# Refining a minibinder against a PemK/MazF toxin

The target, a PemK/MazF family toxin from a type II toxin-antitoxin system of Lactobacillaceae: MAKKLYWAYVSFVDQPGGKERPVLYVREDQDSYFVYRLTTKFANKSPQIQKNYFEIIDWQAAGLPQKSCIDRGRINKLPRATTKLRHIGELTTHDIKRLAAFKS

The starting binder, 63 residues long: DELLFATRDFTPAELREYVRLAQRYMDHVEEAEDQGQPNSDADDAWRELKRFMDRIERRLRAA

Predicted starting complex, target first:
């Protein structure tokens, strides 16, 4: 199955507001998108946080502007009514297989 | 609504500009998240990137 990447607005955890950032689409329902956020600053995190980060190997082919990890530690629920998904690209087959083998 | 563009639809010049704008934006966003502070530079960078992506979307819709 295709694993699509988008720009989307994601709220901050501990404060009002948020920022647009790359996300991996997981699923949606009538009211929400469910996504994993991507990050480029994986090395600055604790080892416990880093365990949740999946490194995307073929990030250029997926349309990302730089090396990025998927933060599998948190699923983000985005309101459909106010969220615009701007398509970036898709994970390669190589990274999809790697993601499927990544710890659950 | 999903936008109908992906980076594979960009010209080489568009791809270079997208990478420049997106990298600059993401540097500001990641800095703001690490510091837990508002970041007006990230807002400005997003506005520039968004304007660029909107321009590409218009080009693709007109095709």
């Amino acid at each position: 199955m295709a694993k699509k990447l988008y720009w989307a607005y994601v709220s901050f955890v501990d404060q009002p507001g948020g920022k647009e950032r790359p996300v991996l689409y997981v699923r949606e329902d009538q009211d929400s998108y469910f996504v994993y956020r991507l990050t480029t600053k994986f090395a600055n995190k604790s080892p416990q946080i880093q365990k949740n980060y999946f490194e995307i190997i073929d990030w250029q082919a997926a349309g990302l502007p730089q090396k990025s990890c998927i933060d599998r530690g948190r699923i983000n629920k985005l309101p459909r009514a106010t969220t615009k998904l701007r398509h970036i690209g898709e994970l390669t087959t190589h990274d999809i297989k790697r993601l499927a083998a990544f710890k659950s | 609504d999903e936008l109908l563009f992906a980076t594979r639809d960009f010209t080489p010049a568009e791809l270079r500009e997208y990478v420049r704008l997106a990298q600059r934006y993401m540097d500001h966003v990641e800095e703001a998240e690490d510091q837990g502070q508002p970041n007006s530079d990230a807002d400005d960078a997003w506005r520039e990137l968004k304007r660029f992506m909107d321009r590409i979307e218009r080009r693709l819709r007109a095709a």

The site centred on the target's Trp7, which both binder helices surrounded. Helix 1 also ran past the target's Pro65 to its basic Arg21 and Arg37, while helix 2 met its Lys19, Glu20 and Arg86. The binder's N-terminal loop lay along target residues Leu85 to Ile88.

All structures and outcomes here were computed, and none was measured in an assay.

## Trial 1

With aspartate 1 changed to threonine, alanine 6 to leucine and tryptophan 46 to methionine, the target was predicted to find the binder a looser partner. Leu6 reached the target's Gly89 as well as His87, and Met46 still lay against the target's Trp7 and Glu20. A flexible methionine may have replaced the broad indole ring poorly, but the binder's Glu30 also lost its salt bridge to the target's Arg21, so the cause was uncertain.

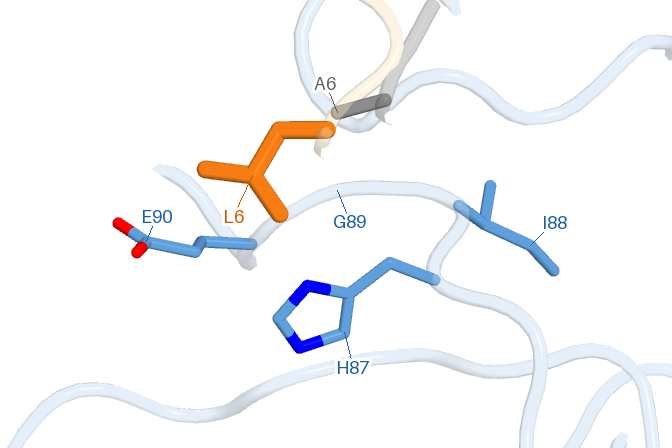
Alanine 6 to leucine near target His87 and Gly89, with the old side chain gray, the new one orange and target residues blue. The close-ups each come from a single predicted structure, whose polar contacts are dashed; the text counts only contacts that most of the models share.

## Trial 2

For the variant with arginine 8 to lysine, glutamine 37 to tyrosine and leucine 49 to lysine, predicted binding strength shrank sharply. No reliable bound arrangement emerged. Of the original residues, only Leu49 had made substantial contact, against the target's Trp7, so a charge in that hydrophobic spot was the likeliest problem.

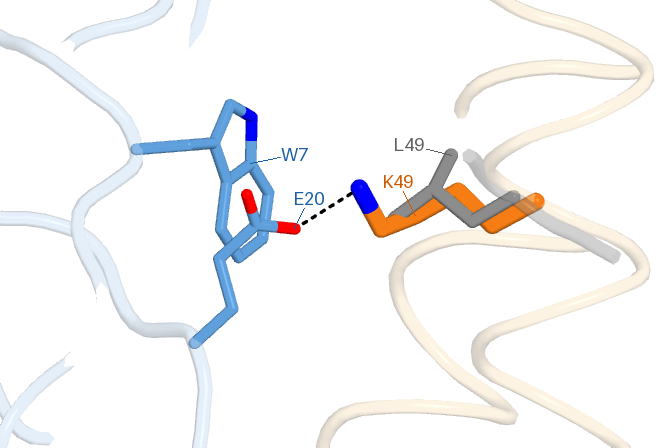
Leucine 49 to lysine beside target Trp7 and Glu20.

## Trial 3

For valine 19 to isoleucine with tryptophan 46 to asparagine, the computed call was worse. Ile19, like valine, only grazed the target's Pro65. The small, polar Asn46 gave up tryptophan's packing against the target's Trp7 and scarcely reached Glu20, and the binder's Met53 also left Trp7. Uncovering that ring probably explained the decline.

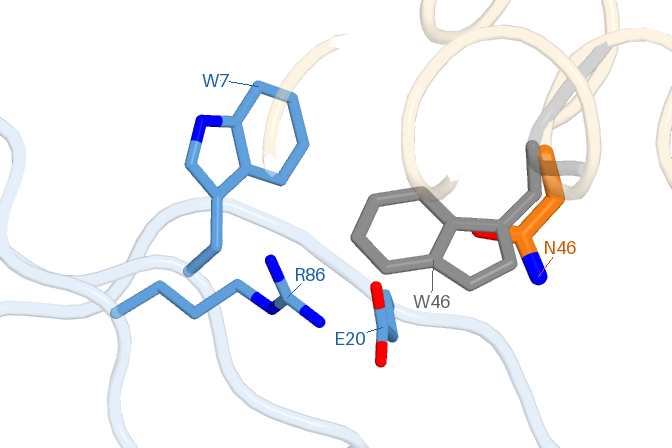
Tryptophan 46 to asparagine among target Trp7, Glu20 and Arg86.

## Trial 4

Once glutamate 2 was changed to methionine and arginine 8 to asparagine, the modelled interaction weakened. Met2 rested on the target's Tyr6 and Leu85 but lacked glutamate's hydrogen bond to Tyr6, while position 8 had no lasting contact either way. The binder's Thr7 also lost a hydrogen bond to the target's Ile88 backbone. The added packing may not have repaid these polar losses.

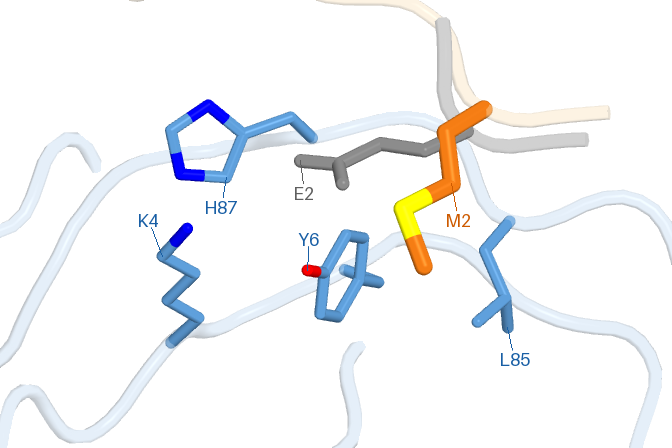
Glutamate 2 to methionine near target Tyr6 and Leu85.

## Trial 5

Changing tyrosine 25 to tryptophan, aspartate 27 to histidine and aspartate 43 to glutamine made the binder a far looser predicted partner. The variant could not be placed with confidence. Tyr25 had fitted against the target's Trp7 and Glu20, where a larger ring might have been crowded, and neutral glutamine could not reproduce Asp43's salt bridge to the target's Lys19. Either could have mattered, whereas Asp27 had been peripheral.

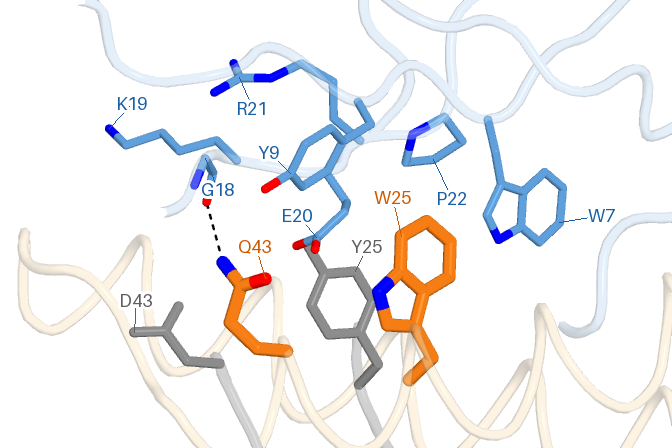
Tyrosine 25 to tryptophan and aspartate 43 to glutamine around target Trp7, Lys19 and Glu20.

## Trial 6

With alanine 6 to aspartate, arginine 8 to alanine and phenylalanine 10 to leucine, predicted binding strength stayed about the same. Asp6 added a hydrogen bond to the target's His87, and positions 8 and 10 remained without steady contacts. The binder's Phe5 gained a backbone hydrogen bond to the target as its Thr7 lost one, suggesting an even trade. The starting binder remained the best design so far.

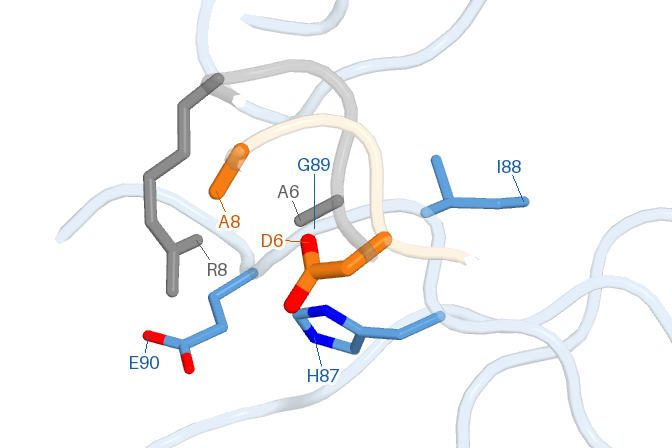
Alanine 6 to aspartate and arginine 8 to alanine, with target His87 to Glu90.

## Trial 7

Glutamate 30 to lysine with glutamate 33 to tyrosine was computed to be far worse. No dependable complex was predicted. Both glutamates had paired with the target's Arg21; Glu33 had also paired with its Arg37, and Glu30 had hydrogen-bonded to its Thr39 and Thr40. Removing both acids and adding a positive charge probably turned attraction at this basic patch into repulsion.

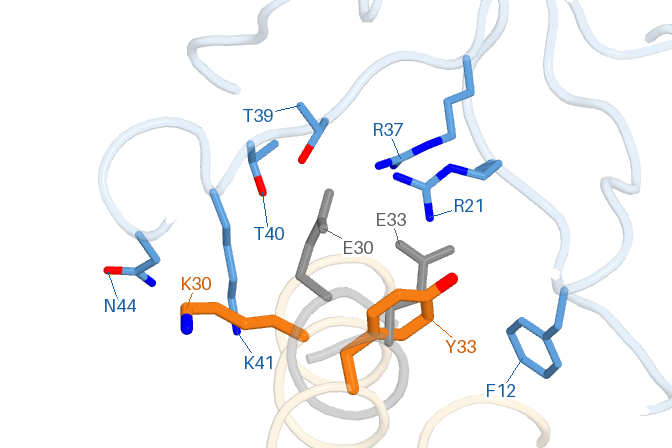
Glutamate 30 to lysine and glutamate 33 to tyrosine, overlaid on the earlier pose near target Arg21, Arg37 and Thr39.

## Trial 8

After asparagine 39 was changed to glutamine, tryptophan 46 to arginine and methionine 53 to isoleucine, the predicted interaction weakened greatly. The binder's placement became uncertain. Unlike Asn39, which had no steady contact, Trp46 and Met53 had both covered the target's Trp7. A charged arginine and a branched isoleucine plausibly disrupted that cover, though their effects could not be separated.

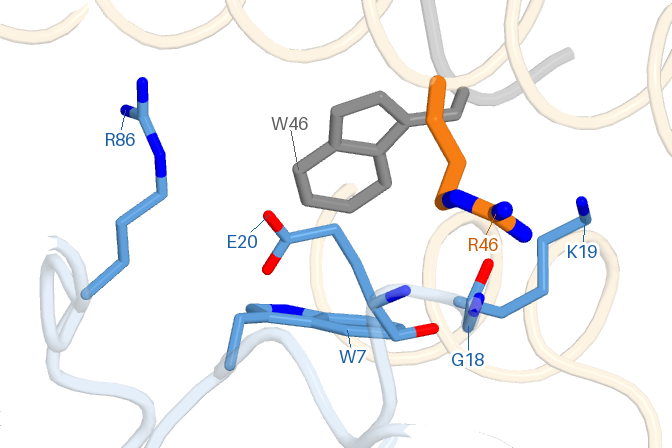
Tryptophan 46 to arginine, overlaid on the earlier pose beside target Trp7, Glu20 and Arg86.

## Trial 9

With glutamate 33 changed to tryptophan and lysine 50 to methionine, the target was expected to find the binder an essentially unchanged partner. Trp33 exchanged salt bridges for broad packing across the target's Val10, Ser11, Phe12, Arg21 and Arg37. Met50 replaced a positive charge near the target's Arg86 with neutral contact. These apparent gains may have been offset as the binder's Thr7 and Tyr18 lost hydrogen bonds to the target's Ile88 and Trp7. Neither change was kept.

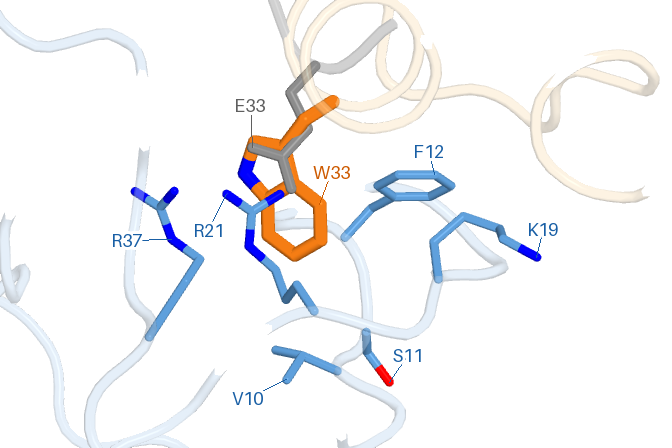
Glutamate 33 to tryptophan among target Phe12, Arg21 and Arg37.

## Trial 10

For the variant with threonine 7 to tyrosine and methionine 26 to leucine, computed binding strength shrank. Tyr7 only brushed the target's Ile88, whose backbone threonine had held by hydrogen bonds. Leu26 kept contact with the target's Trp7 but traded Pro22 for Gln66. The bulky ring may have displaced the loop, or branched leucine may have lacked methionine's reach.

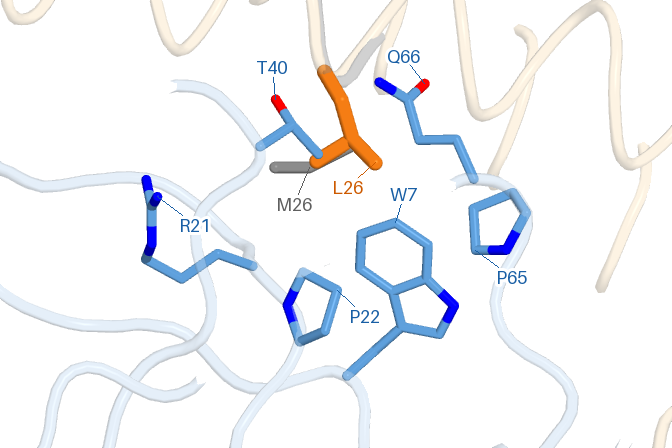
Methionine 26 to leucine near target Trp7, Pro22 and Gln66.

## Trial 11

For alanine 22 to glycine with tyrosine 25 to valine, the computed call was better. Gly22 largely withdrew from the target's Trp7 and Pro65, and Val25 kept Trp7 while releasing the target's Glu20. Those losses alone did not explain the gain. Smaller side chains may have let helix 1 settle differently, since its Tyr18 gained a hydrogen bond to the target's Gly63 backbone and its Met26 reached the target's Thr40 and Pro65. Both changes were carried forward in the best design so far.

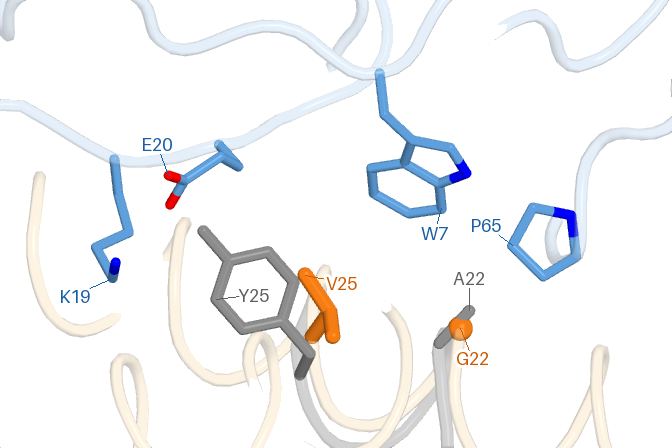
Alanine 22 to glycine and tyrosine 25 to valine beside target Trp7, Glu20 and Pro65.

## Trial 12

Once alanine 6 was changed to aspartate, glutamine 23 to glycine and glutamate 31 to aspartate, the modelled interaction persisted much as before. Gly23 surrendered glutamine's contacts with the target's Pro65 but bonded through its backbone to the target's Gln66. Asp6 leaned on the target's His87, and Asp31 formed a salt bridge with the target's Lys41. The new contacts brought no clear net benefit, and the changes were dropped.

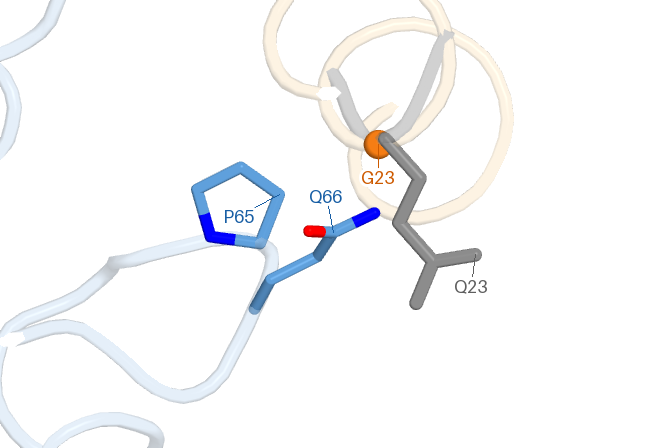
Glutamine 23 to glycine next to target Pro65 and Gln66.

## Trial 13

Changing tyrosine 18 to glutamine, glycine 36 to asparagine and glutamine 37 to threonine gave a much looser predicted partner. No trustworthy binding geometry remained. Loop positions 36 and 37 had hardly engaged the target, whereas Tyr18 had hydrogen-bonded to the target's Trp7 and Gly63 and rested on Pro65. Glutamine, shorter and without a ring, probably could not do both jobs, although losing the loop glycine might also have strained the binder.

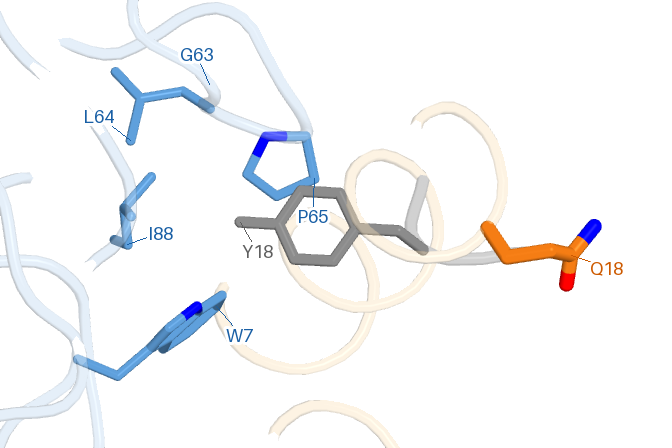
Tyrosine 18 to glutamine, overlaid on the earlier pose near target Trp7, Gly63 and Pro65.

## Trial 14

With aspartate 27 to glycine, glutamate 30 to proline and lysine 50 to glutamate, predicted binding strength fell steeply. The variant had no well-defined position on the target. Proline removed the carboxylate that had engaged the target's Arg21 and Thr39, and both proline and glycine tend to destabilize helices. Any attraction between Glu50 and the target's Arg86 was apparently too little to compensate.

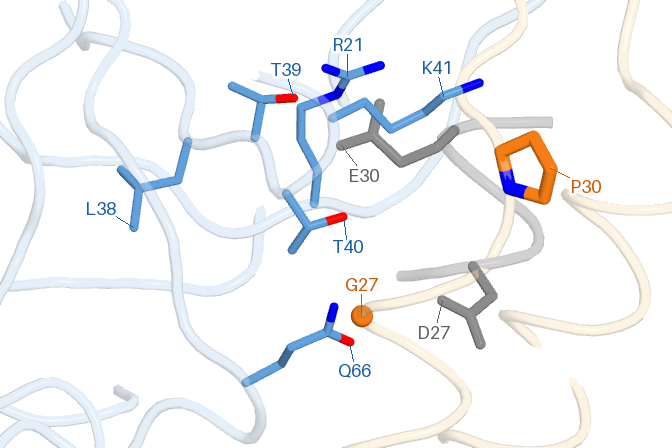
Glutamate 30 to proline and aspartate 27 to glycine near target Arg21, Thr39 and Gln66.

## Trial 15

Tyrosine 18 to glycine with glutamate 30 to glutamine was computed to be far worse. The complex was too uncertain to show new contacts. Glycine deleted the side chain that had joined the target's Trp7, Gly63 and Pro65, while glutamine kept glutamate's size but lacked the charge to pair with the target's Arg21. Either loss, or both, could have been responsible.

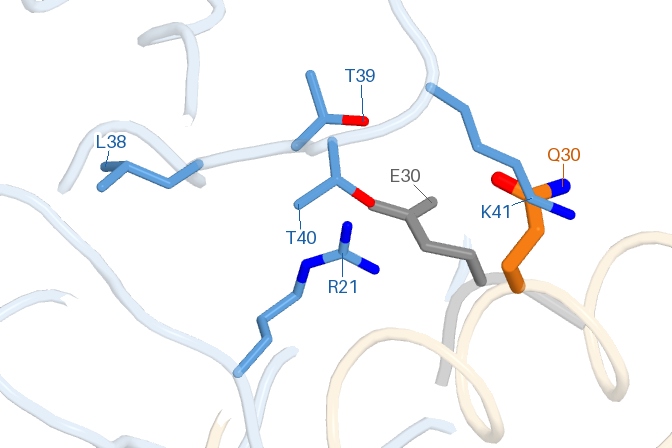
Glutamate 30 to glutamine, overlaid on the earlier pose beside target Arg21, Thr39 and Thr40.

## Trial 16

Once aspartate 1 was changed to asparagine, glutamine 23 to glycine and alanine 32 to glutamine, the predicted interaction strengthened. Asn1 hydrogen-bonded to the target's Arg80 backbone, where aspartate had made no lasting contact, and the longer Gln32 lay against the target's Phe12, which alanine had only skimmed. The binder's Gly23 backbone and Asp27 bonded to the target's Gln66. Because those bonds had also appeared in trial 12 without net gain, positions 1 and 32 were plausible contributors, though neither was tested alone. All three changes were kept.

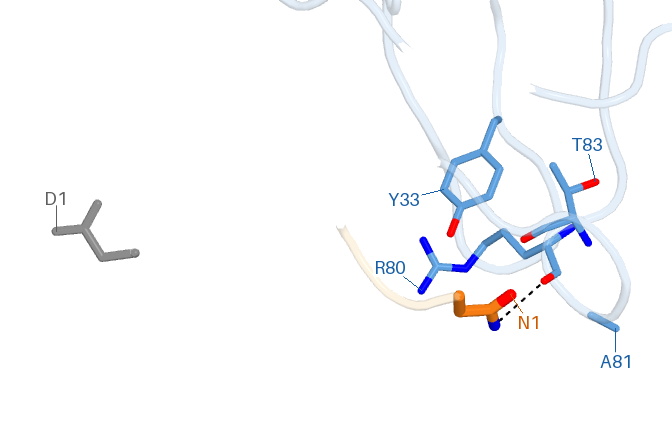
Aspartate 1 to asparagine near target Tyr33 and Arg80, with the old binder overlaid on the new pose.

## What this target wants from a binder

The best design overall came from trial 16: NELLFATRDFTPAELREYVRLGGRVMDHVEEQEDQGQPNSDADDAWRELKRFMDRIERRLRAA

It carried aspartate 1 to asparagine, alanine 22 to glycine, glutamine 23 to glycine, tyrosine 25 to valine and alanine 32 to glutamine. Its modelled interface was confident, and it was predicted to be far better than the start.

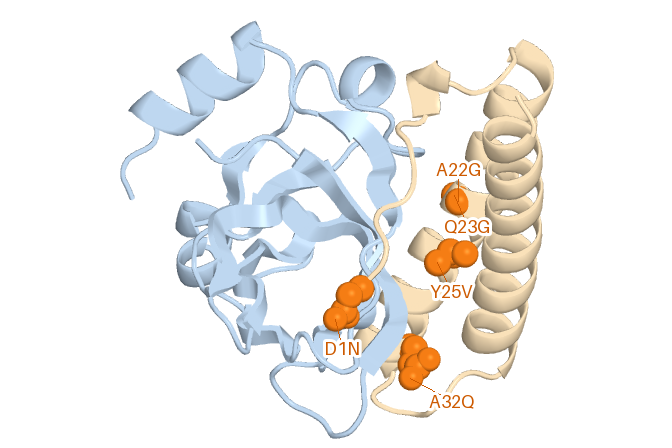
The final complex, with the target pale blue, the binder pale orange and side chains that differ from the start as orange spheres.

Because changes always came in groups, preferences at single positions remained inferences. The predictions favored a hydrophobic collar around the target's Trp7, built from the binder's aromatic Trp46 and nonpolar Met26, Leu49 and Met53, with Tyr18 supplying both a ring and hydrogen bonds. Smaller residues at binder positions 22 and 25 were favored as a pair.

They also favored an acid at binder position 30, facing the target's Arg21. The binder's Glu33, Asp43 and Asp54 matched further positive charges, although tryptophan at 33 was tolerated alongside Met50. At the edges, the favored design used polar side chains: Thr7 and Asn1 bonded to the target's backbone, and Gln32 reached its Phe12.

The predictions argued against charged or small polar residues at binder positions 46 and 49, removing the ring at 18, and replacing Glu30 with a neutral, positive or helix-breaking residue.